User: The target is the transcription antitermination protein NusB from Alphaproteobacteria (the sequence may be one domain of it), and the binder is a 66-residue minibinder.
Target sequence: MTGDARGTSGAETAMNRRSAARLAAVQALYQMQLGGATAEEAIAQFTGTSPRPPTADDDHPSRLPPPDPSLFGAIVRGVAQRRASLDGMIGGALTTDWTVDRLQILVRLILEAGVFELTERPDVPPRVAINEYVNLAHAFFDGAEPGLINGVLDAIAKAYRGDEMARARG
Starting binder: MRRITREELREAFKEWLEDMEKLQEYFKELMEGADSEKEREKIREEQKTEFGKANQKLLEVYLQYQ

Co-folded model of the target and the binder:
């Protein structure tokens, strides 16, 4: 199997671009929450319609794959458009002692992005998607937050993609 | 060659959070002081650049960690 770029496997590059897209989407969503930017304004900063400043580290050997634009755009727009529905699903998967509005903002954004992907991107295996968002949670948090995120996403994946979840357990 | 450690990744995320909040407050103050649409558009362009730098910095660390 050959990748789109010579010398790197296409599957590994595509995985890295999707991982980048998920972090970039959480970053864009956070920026929207801080400043009230529209989804399209935040997306423009990540897709190259805003120029990178040419003077900062222009000579750095940055050959990092860009975020997958299809996945990135889908998550940011989808969360912005469907937030009430996504929050309803998250709230239903939380225990009775928790509500969505009590969640730390980054926990909520990671959950919204994860639930969107699980329910609206059926081409991604559900355990792969869950693992990606749990990994993001570990980058942000030392406490109980990654476990909470895993539990909510697992519950929603089982509710909406139960057959796939059963097969993936082996 | 050694990969980025989890501690280095965590520090980059903490820096990103701090940068985002500082930039938001800085640009909010600039926008409040703007007297014309031309000045507001210049501030929006600078804002896009500075948020882009902060976001890209974390993205690069995260991908090196992966």
């Amino acid at each position: 199997m050959t990748g789109d770029a010579r010398g790197t496997s296409g599957a590994e590059t595509a995985m890295n671009r999707r991982s980048a897209a998920r972090l970039a989407a959480v970053q864009a969503l956070y920026q929207m929450q801080l400043g009230g930017a529209t989804a399209e304004e935040a997306i423009a900063q990540f897709t190259g319609t805003s120029p990178r400043p040419p003077t900062a580290d222009d000579d750095h050997p940055s050959r990092l794959p860009p975020p997958d634009p299809s996945l990135f755009g889908a998550i940011v727009r989808g969360v912005a458009q469907r937030r009430a529905s996504l929050d309803g699903m998250i709230g239903g998967a939380l225990t009775t002692d928790w509500t969505v509005d009590r969640l730390q903002i980054l926990v909520r954004l990671i959950l919204e992005a994860g639930v969107f992907e699980l329910t609206e991107r059926p081409d991604v295996p559900p355990r792969v998607a869950i693992n990606e968002y749990v990994n993001l949670a570990h980058a942000f948090f030392d406490g109980a937050e990654p476990g909470l995120i895993n539990g909510v996403l697992d519950a929603i994946a089982k509710a909406y993609r139960g057959d796939e979840m059963a097969r993936a357990r082996g | 060659m050694r990969r980025i450690t989890r501690e280095e990744l965590r520090e980059a995320f903490k820096e990103w959070l701090e940068d985002m909040e500082k930039l938001q407050e800085y640009f909010k103050e600039l926008m409040e002081g703007a007297d014309s649409e031309k000045e507001r558009e210049k501030i929006r362009e600078e804002q896009k650049t500075e948020f882009g730098k902060a976001n890209q910095k974390l993205l690069e660390v995260y991908l090196q960690y992966q």
Everything said here about structure and binding comes from computational predictions, not from measurements. Trial 1 makes the mutation W16S, in the binder's first helix. What happens?

Advisor: W16S is predicted to bind much worse, so the starting design remains the best design so far. The binder's W16 packs on the target's Q27, Y30 and F140, and S16 keeps no steady contact with the target. Nearby, the binder's M20 loses its packing on Q31 and L34, and L58 loses L23. A likely reason is that serine is too small and polar to replace a large aromatic ring here.

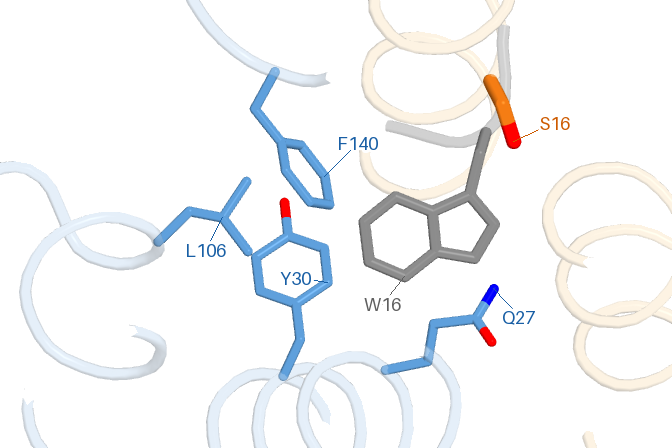
W16S, with the old side chain in gray, the new one in orange and the target's Q27, Y30, L106 and F140 in blue. These views use one predicted model apiece and draw its polar contacts as dashes; the discussion ignores those that don't recur across predictions.

User: Trial 2 puts a different residue at the same position of the starting design: W16Y. How does that fare?

Advisor: The modelled interface improves, and the design with Y16 becomes the best design so far. Y16 packs on the same three target residues as W16 did: Q27, Y30 and F140. Elsewhere, the binder's K48 gains a salt bridge with the target's E41, L17 gains packing on F140 and F51 on L34, while L9 loses A139 and N55 loses F46. Tyrosine probably suits this mixed surface because it is aromatic yet carries a polar hydroxyl, though the contacts at position 16 alone don't show why it beats tryptophan.

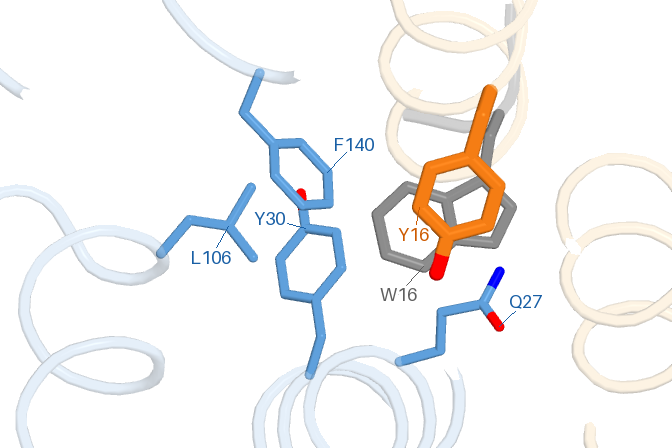
W16Y beside the target's Q27, Y30, L106 and F140.

User: Trial 3 combines Y16M, in the first helix, with Y62F, in the second. What is the result?

Advisor: Computed binding goes down sharply, and the Y16 design is kept. Before the change, Y16 packs on the target's Q27, Y30 and F140, and Y62 packs on S19, A20, L23 and L136. Afterwards, neither new side chain can be placed with confidence, so there are no contacts to compare. Methionine does lack the aromatic ring of tyrosine, but the trial cannot say which mutation does the damage.

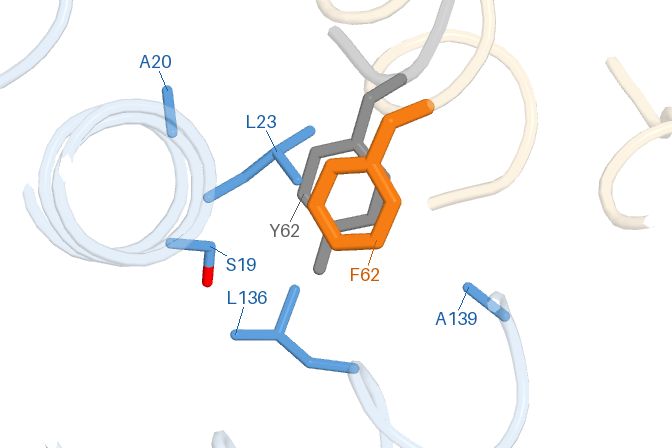
Y62F beside the target's S19, A20, L23, L136 and A139.

User: In trial 4 the mutations are R6F, near the start of the first helix, and G52F, in the second. What do they do together?

Advisor: Together they are predicted to be helpful, and the design carrying both becomes the best design so far. R6 has no steady contact in the Y16 design, and F6 only grazes the target's H138 and A139. The change at position 52 is more visible: G52 has little more than a brush with Q45, whereas F52 packs on Q45, F46 and T49. A large aromatic side chain offers far more surface than glycine, which may be why the pair does well, but neither mutation is tested alone.

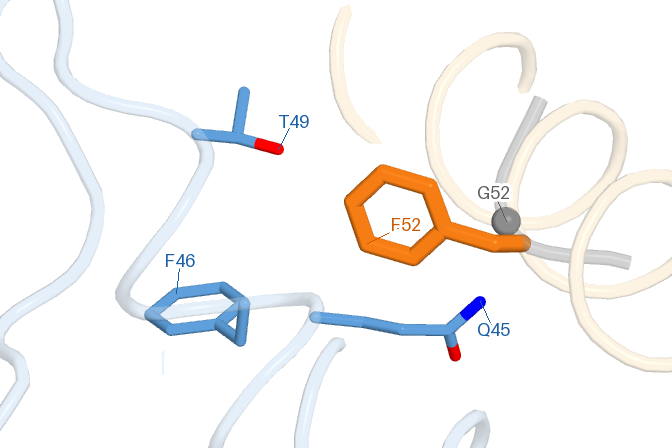
G52F beside the target's Q45, F46 and T49.

User: Trial 5 is F51Y, in the second helix, right next to the new F52. Does it help or hurt?

Advisor: It is predicted to be very harmful, and F51 stays. F51 packs on the target's Q31, L34 and G36. Y51 packs on L34 and G35 instead, and the whole binder shifts in its modelled pose, with F13 losing A139 and Y16 losing F140. The one chemical difference is an added hydroxyl, so a plausible reading is that this spot tolerates the extra polar group poorly.

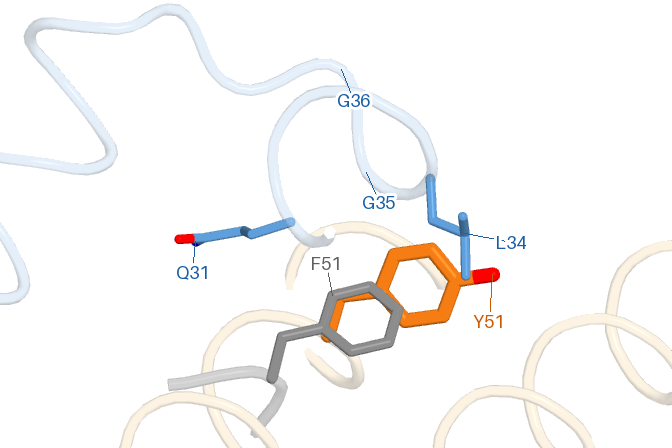
F51Y beside the target's Q31, L34, G35 and G36.

User: Trial 6 pairs K14I, in the first helix, with L58Y, in the second. How does the pair do?

Advisor: This pair is predicted to bind much worse, so it is dropped. K14 makes only slight contact with the target's D142, and I14 has no steady contact. L58 packs on L23; Y58 keeps that and adds F140. Around them, the binder's R10 loses its hydrogen bond to the backbone of A139, and F13 loses L23. Tyrosine is bulkier and more polar than leucine, which may disturb the neighbours, but the two mutations are not separated.

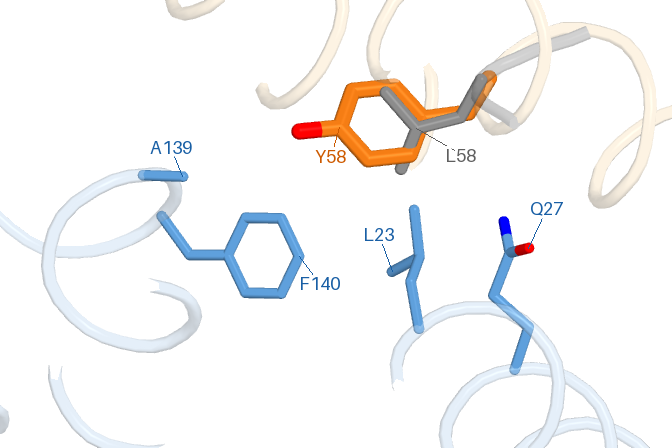
L58Y beside the target's L23, Q27, A139 and F140.

User: Trial 7 changes two second-helix residues, K48Y and F51L. What is the effect?

Advisor: The modelled interface deteriorates badly, and both original residues are retained. K48 forms a salt bridge with the target's E41, packs on G36, A37 and E41, and makes backbone hydrogen bonds to Q31 and Q45. Y48 has no salt bridge, but its side chain hydrogen-bonds to Q45 and to the backbone of E41. L51 still packs on Q31 and L34 but loses G36. Leucine's lack of an aromatic ring may matter at 51, yet the result belongs to the pair.

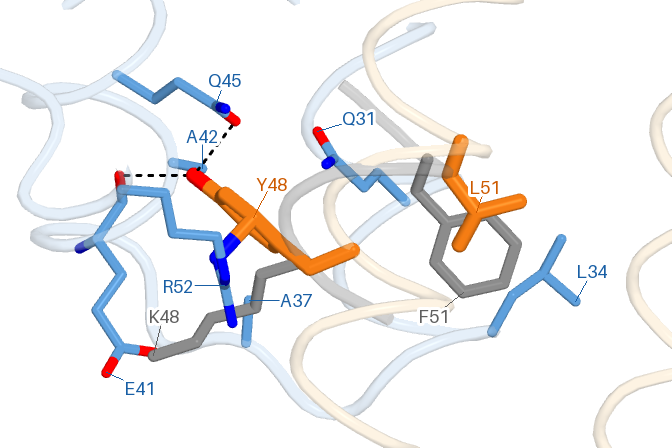
K48Y and F51L beside the target's Q31, L34, A37, E41, A42, Q45 and R52.

User: Trial 8 is Q56E, in the second helix. What changes?

Advisor: Almost nothing: the mutation is predicted to be harmless, without being a gain, so Q56 stays. Q56 touches the target's F46 only lightly, and E56 has no steady contact. With so little contact to begin with, there is probably little to lose.

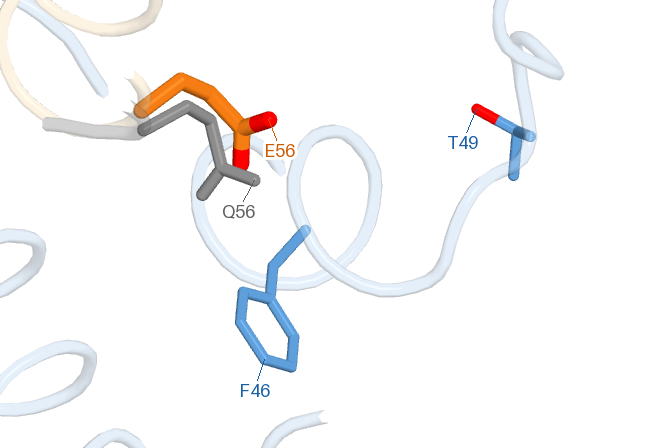
Q56E beside the target's F46 and T49.

User: Trial 9 is Q47M, also in the second helix. Where does it land?

Advisor: Computed binding stays about level, and the best design so far keeps Q47. Q47 packs on the target's G36, while M47 packs on both G35 and G36. The less polar side chain gains a contact, but one more glycine neighbour apparently adds little.

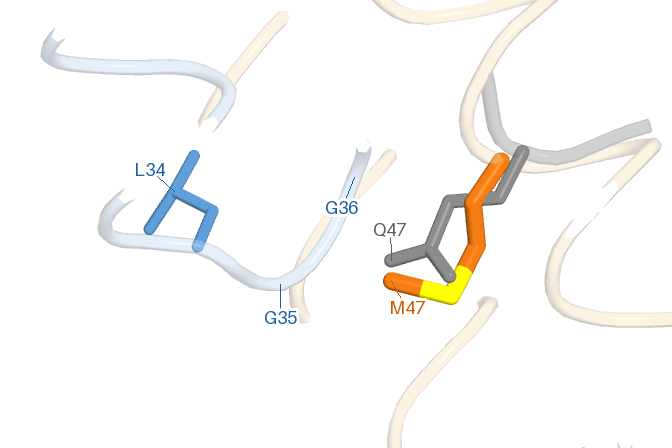
Q47M beside the target's L34, G35 and G36.

User: Trial 10 brings in F52T and N55A, both in the second helix. How do they fare?

Advisor: They are predicted to diminish binding greatly, so F52 and N55 remain. F52 packs on the target's Q45, F46 and T49; T52 keeps only T49, though it gains a hydrogen bond to Q31. N55 bonds to Q27 through its own backbone and also from its side chain to Q27's backbone. A55 retains the first bond and loses the second. Less hydrophobic surface at 52 and a missing polar group at 55 could both contribute, in shares this trial cannot settle.

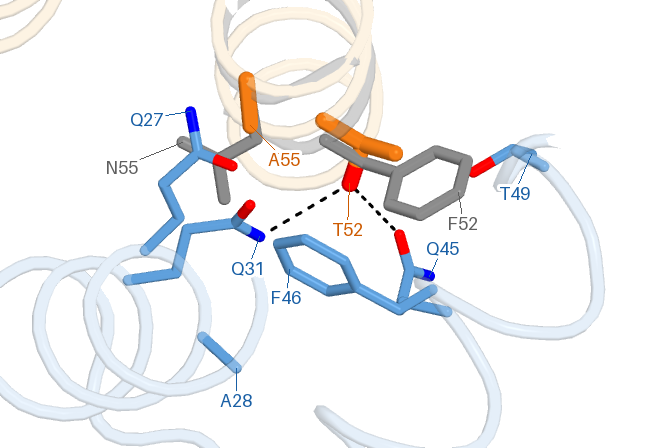
F52T and N55A beside the target's Q27, A28, Q31, Q45, F46 and T49.

User: Trial 11 joins Y16L, in the first helix, to Q66I, in the loop at the binder's very end. What follows?

Advisor: The double mutant is predicted to bind far worse and is not carried forward. Y16 loses all its packing on the target's Q27, Y30 and F140, since L16 makes no steady contact. Q66 packs on N16, and I66 merely skims it. The loss of the aromatic ring at 16 is the likelier culprit, given that serine there also does badly, but Q66I cannot be cleared.

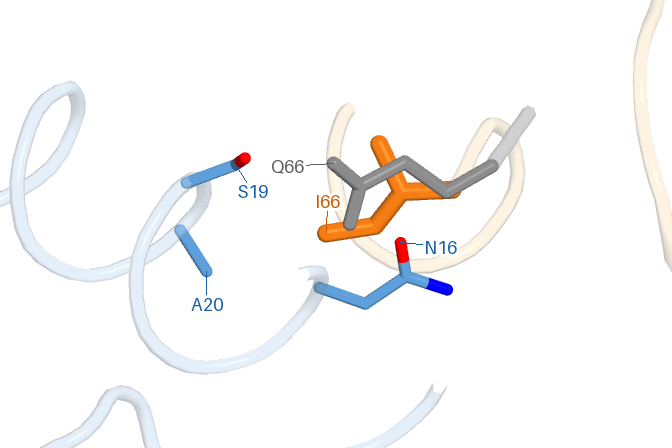
Q66I beside the target's N16, S19 and A20.

User: Trial 12 is L63V, late in the second helix. What does this mutation do?

Advisor: It is predicted to be very harmful, and here a single mutation accounts for the result. L63 packs on the target's A20, whereas V63 packs on L64 instead. Farther along the helix, N55 loses its side-chain hydrogen bond to the backbone of Q27, and F52 loses T49. Valine is just as greasy but smaller, so the size of the side chain probably matters here.

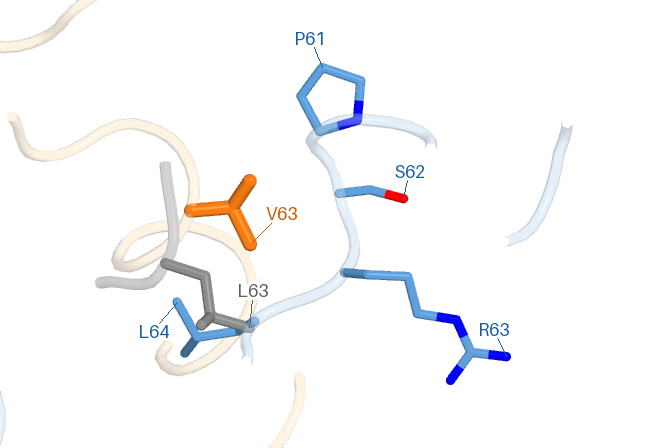
L63V beside the target's P61, S62, R63 and L64, with the old binder laid onto the new pose.

User: Trial 13 trims two side chains to alanine: L17A in the first helix and Q64A in the second. What comes of it?

Advisor: Computed binding is essentially unchanged, and the existing design is kept. L17 packs on the target's L106 and F140, while A17 only lightly touches Y30 and L106. Q64 and A64 alike make slight contact with L64. The lost packing at 17 would suggest a cost, and the contacts don't explain why none appears.

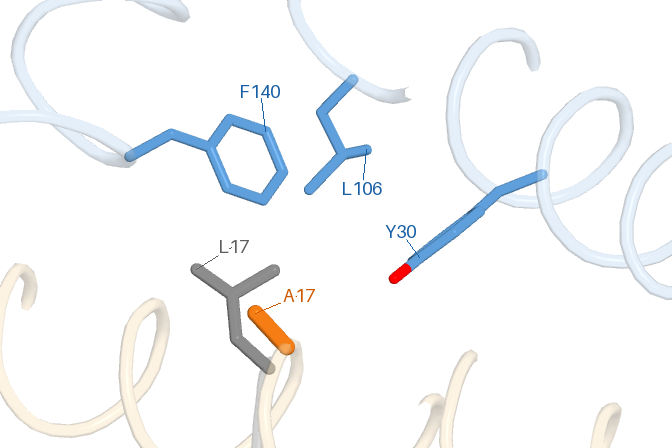
L17A beside the target's Y30, L106 and F140.

User: Trial 14 is K14N, in the first helix. Any effect?

Advisor: No clear one; it is predicted to be harmless, and K14 stays. K14 has a faint contact with the target's D142, and N14 has no steady contact at all. Lysine and aspartate carry opposite charges, but so slight a contact probably contributes little.

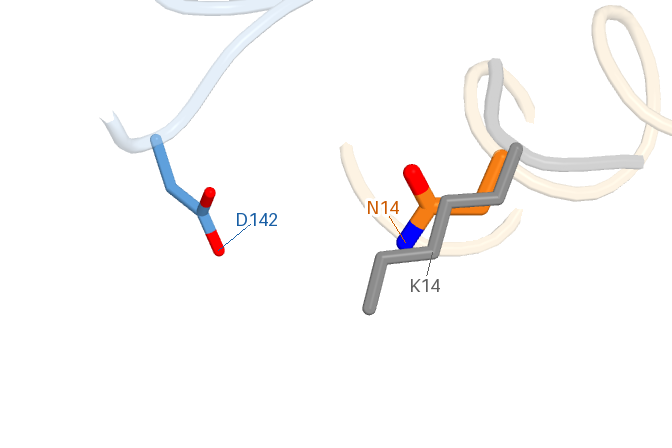
K14N beside the target's D142.

User: Trial 15 is R10V, also in the first helix. What does the prediction say?

Advisor: R10V is predicted to bind worse, a plain drop, so R10 is kept. R10 forms a salt bridge with the target's D142, hydrogen-bonds to the backbone of A139 and packs on A139. V10 packs on A139 and F140 but has no charge or polar group with which to replace those bonds, which is the likely cost. The pose also shifts: F13 loses A139 and Y16 loses F140, while F6 gains L136 and L9 gains L23.

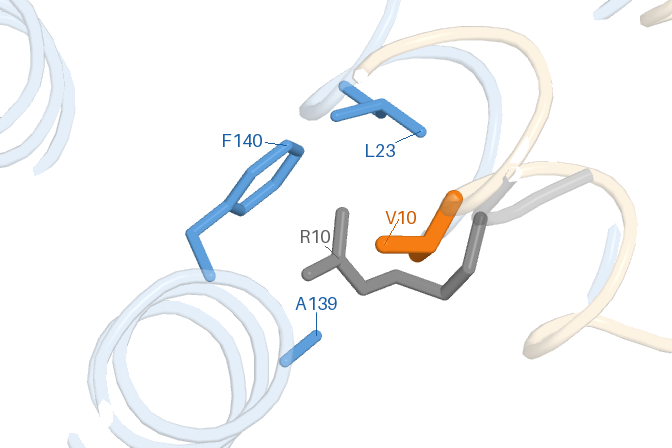
R10V beside the target's L23, A139 and F140, with the old binder laid onto the new pose.

User: Trial 16 makes two second-helix mutations, F51W and L58I. What is the outcome?

Advisor: Binding is predicted to fall steeply, leaving the best design so far as it was. F51 packs on the target's Q31, L34 and G36, but W51 holds on to Q31 alone. L58 packs on L23, and I58 just grazes L23 and Q27. The pose shifts, and Y16 loses both Q27 and Y30. Tryptophan is larger than phenylalanine and may fit poorly, though L58I could share the blame.

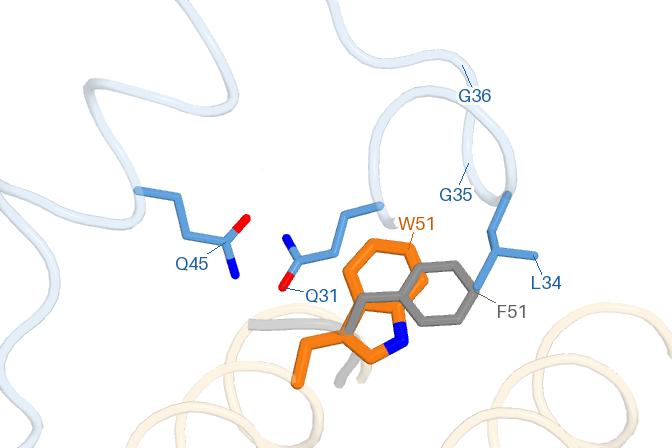
F51W beside the target's Q31, L34, G35, G36 and Q45.

User: Trial 17 combines K14N, in the first helix, with K48L, in the second. How does that compare?

Advisor: The pair is predicted to be harmless, with no clear change, so it does not replace the best design so far. N14 again has no steady contact. L48 loses the salt bridge with the target's E41 and the backbone hydrogen bond to Q31, but still packs on A37 and E41 and keeps its backbone bond to Q45. Leucine's hydrophobic surface may partly make up for the lost charge. New hydrogen bonds from the binder's R10 and R44 to the backbones of F140 and G35 may also help.

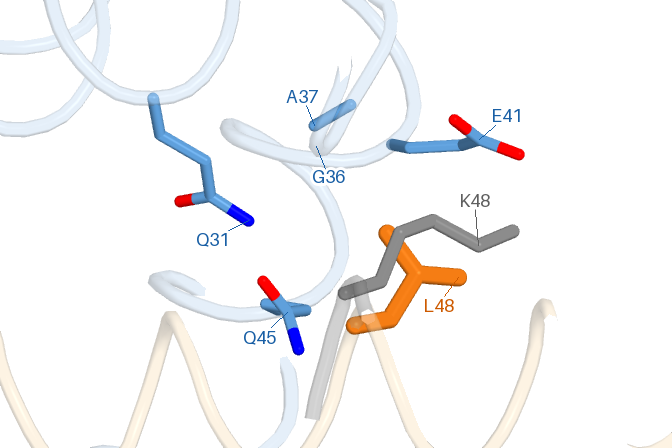
K48L beside the target's Q31, G36, A37, E41 and Q45.

User: Which design is the best overall, and what does this target want from a binder?

Advisor: The best is the design from trial 4, which carries W16Y, R6F and G52F and is predicted to bind better than the start.
Final binder: MRRITFEELREAFKEYLEDMEKLQEYFKELMEGADSEKEREKIREEQKTEFFKANQKLLEVYLQYQ

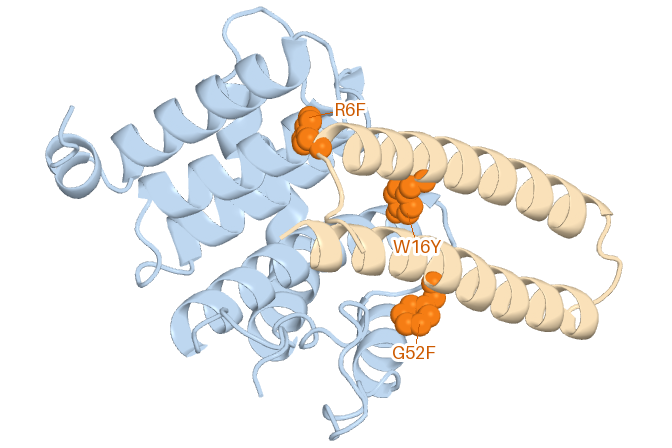
The whole final complex, with the target in pale blue, the binder in pale orange and the side chains that differ from the start as orange spheres.

User: And what are the lessons, position by position?

Advisor: In the first helix, the predictions favor an aromatic residue at 16, against the target's Q27, Y30 and F140. Tyrosine does better than tryptophan, and serine fails alone; methionine and leucine fail too, though only in pairs. Position 10 favors arginine, which can pair with D142 and bond to the backbone of A139.

In the second helix, position 51 favors phenylalanine against Q31, L34 and G36. Tyrosine alone is much worse, as are leucine and tryptophan in pairs. Position 63 favors leucine over the smaller valine. Phenylalanine at 52 looks useful beside Q45, F46 and T49, but it arrives with R6F and is only removed along with N55, so its own share is unknown. Keeping N55, L58 and Y62 is the cautious choice, since every mutation there fails, always in company.

Other positions look more forgiving: Q47M, Q56E and K14N change little, nor do L17A with Q64A, or K48L with K14N. So a visible contact, even a salt bridge like K48's, is not always one the prediction depends on. What to avoid is small or non-aromatic residues at 16, any of the tried replacements at 51, and the loss of arginine's charge at 10.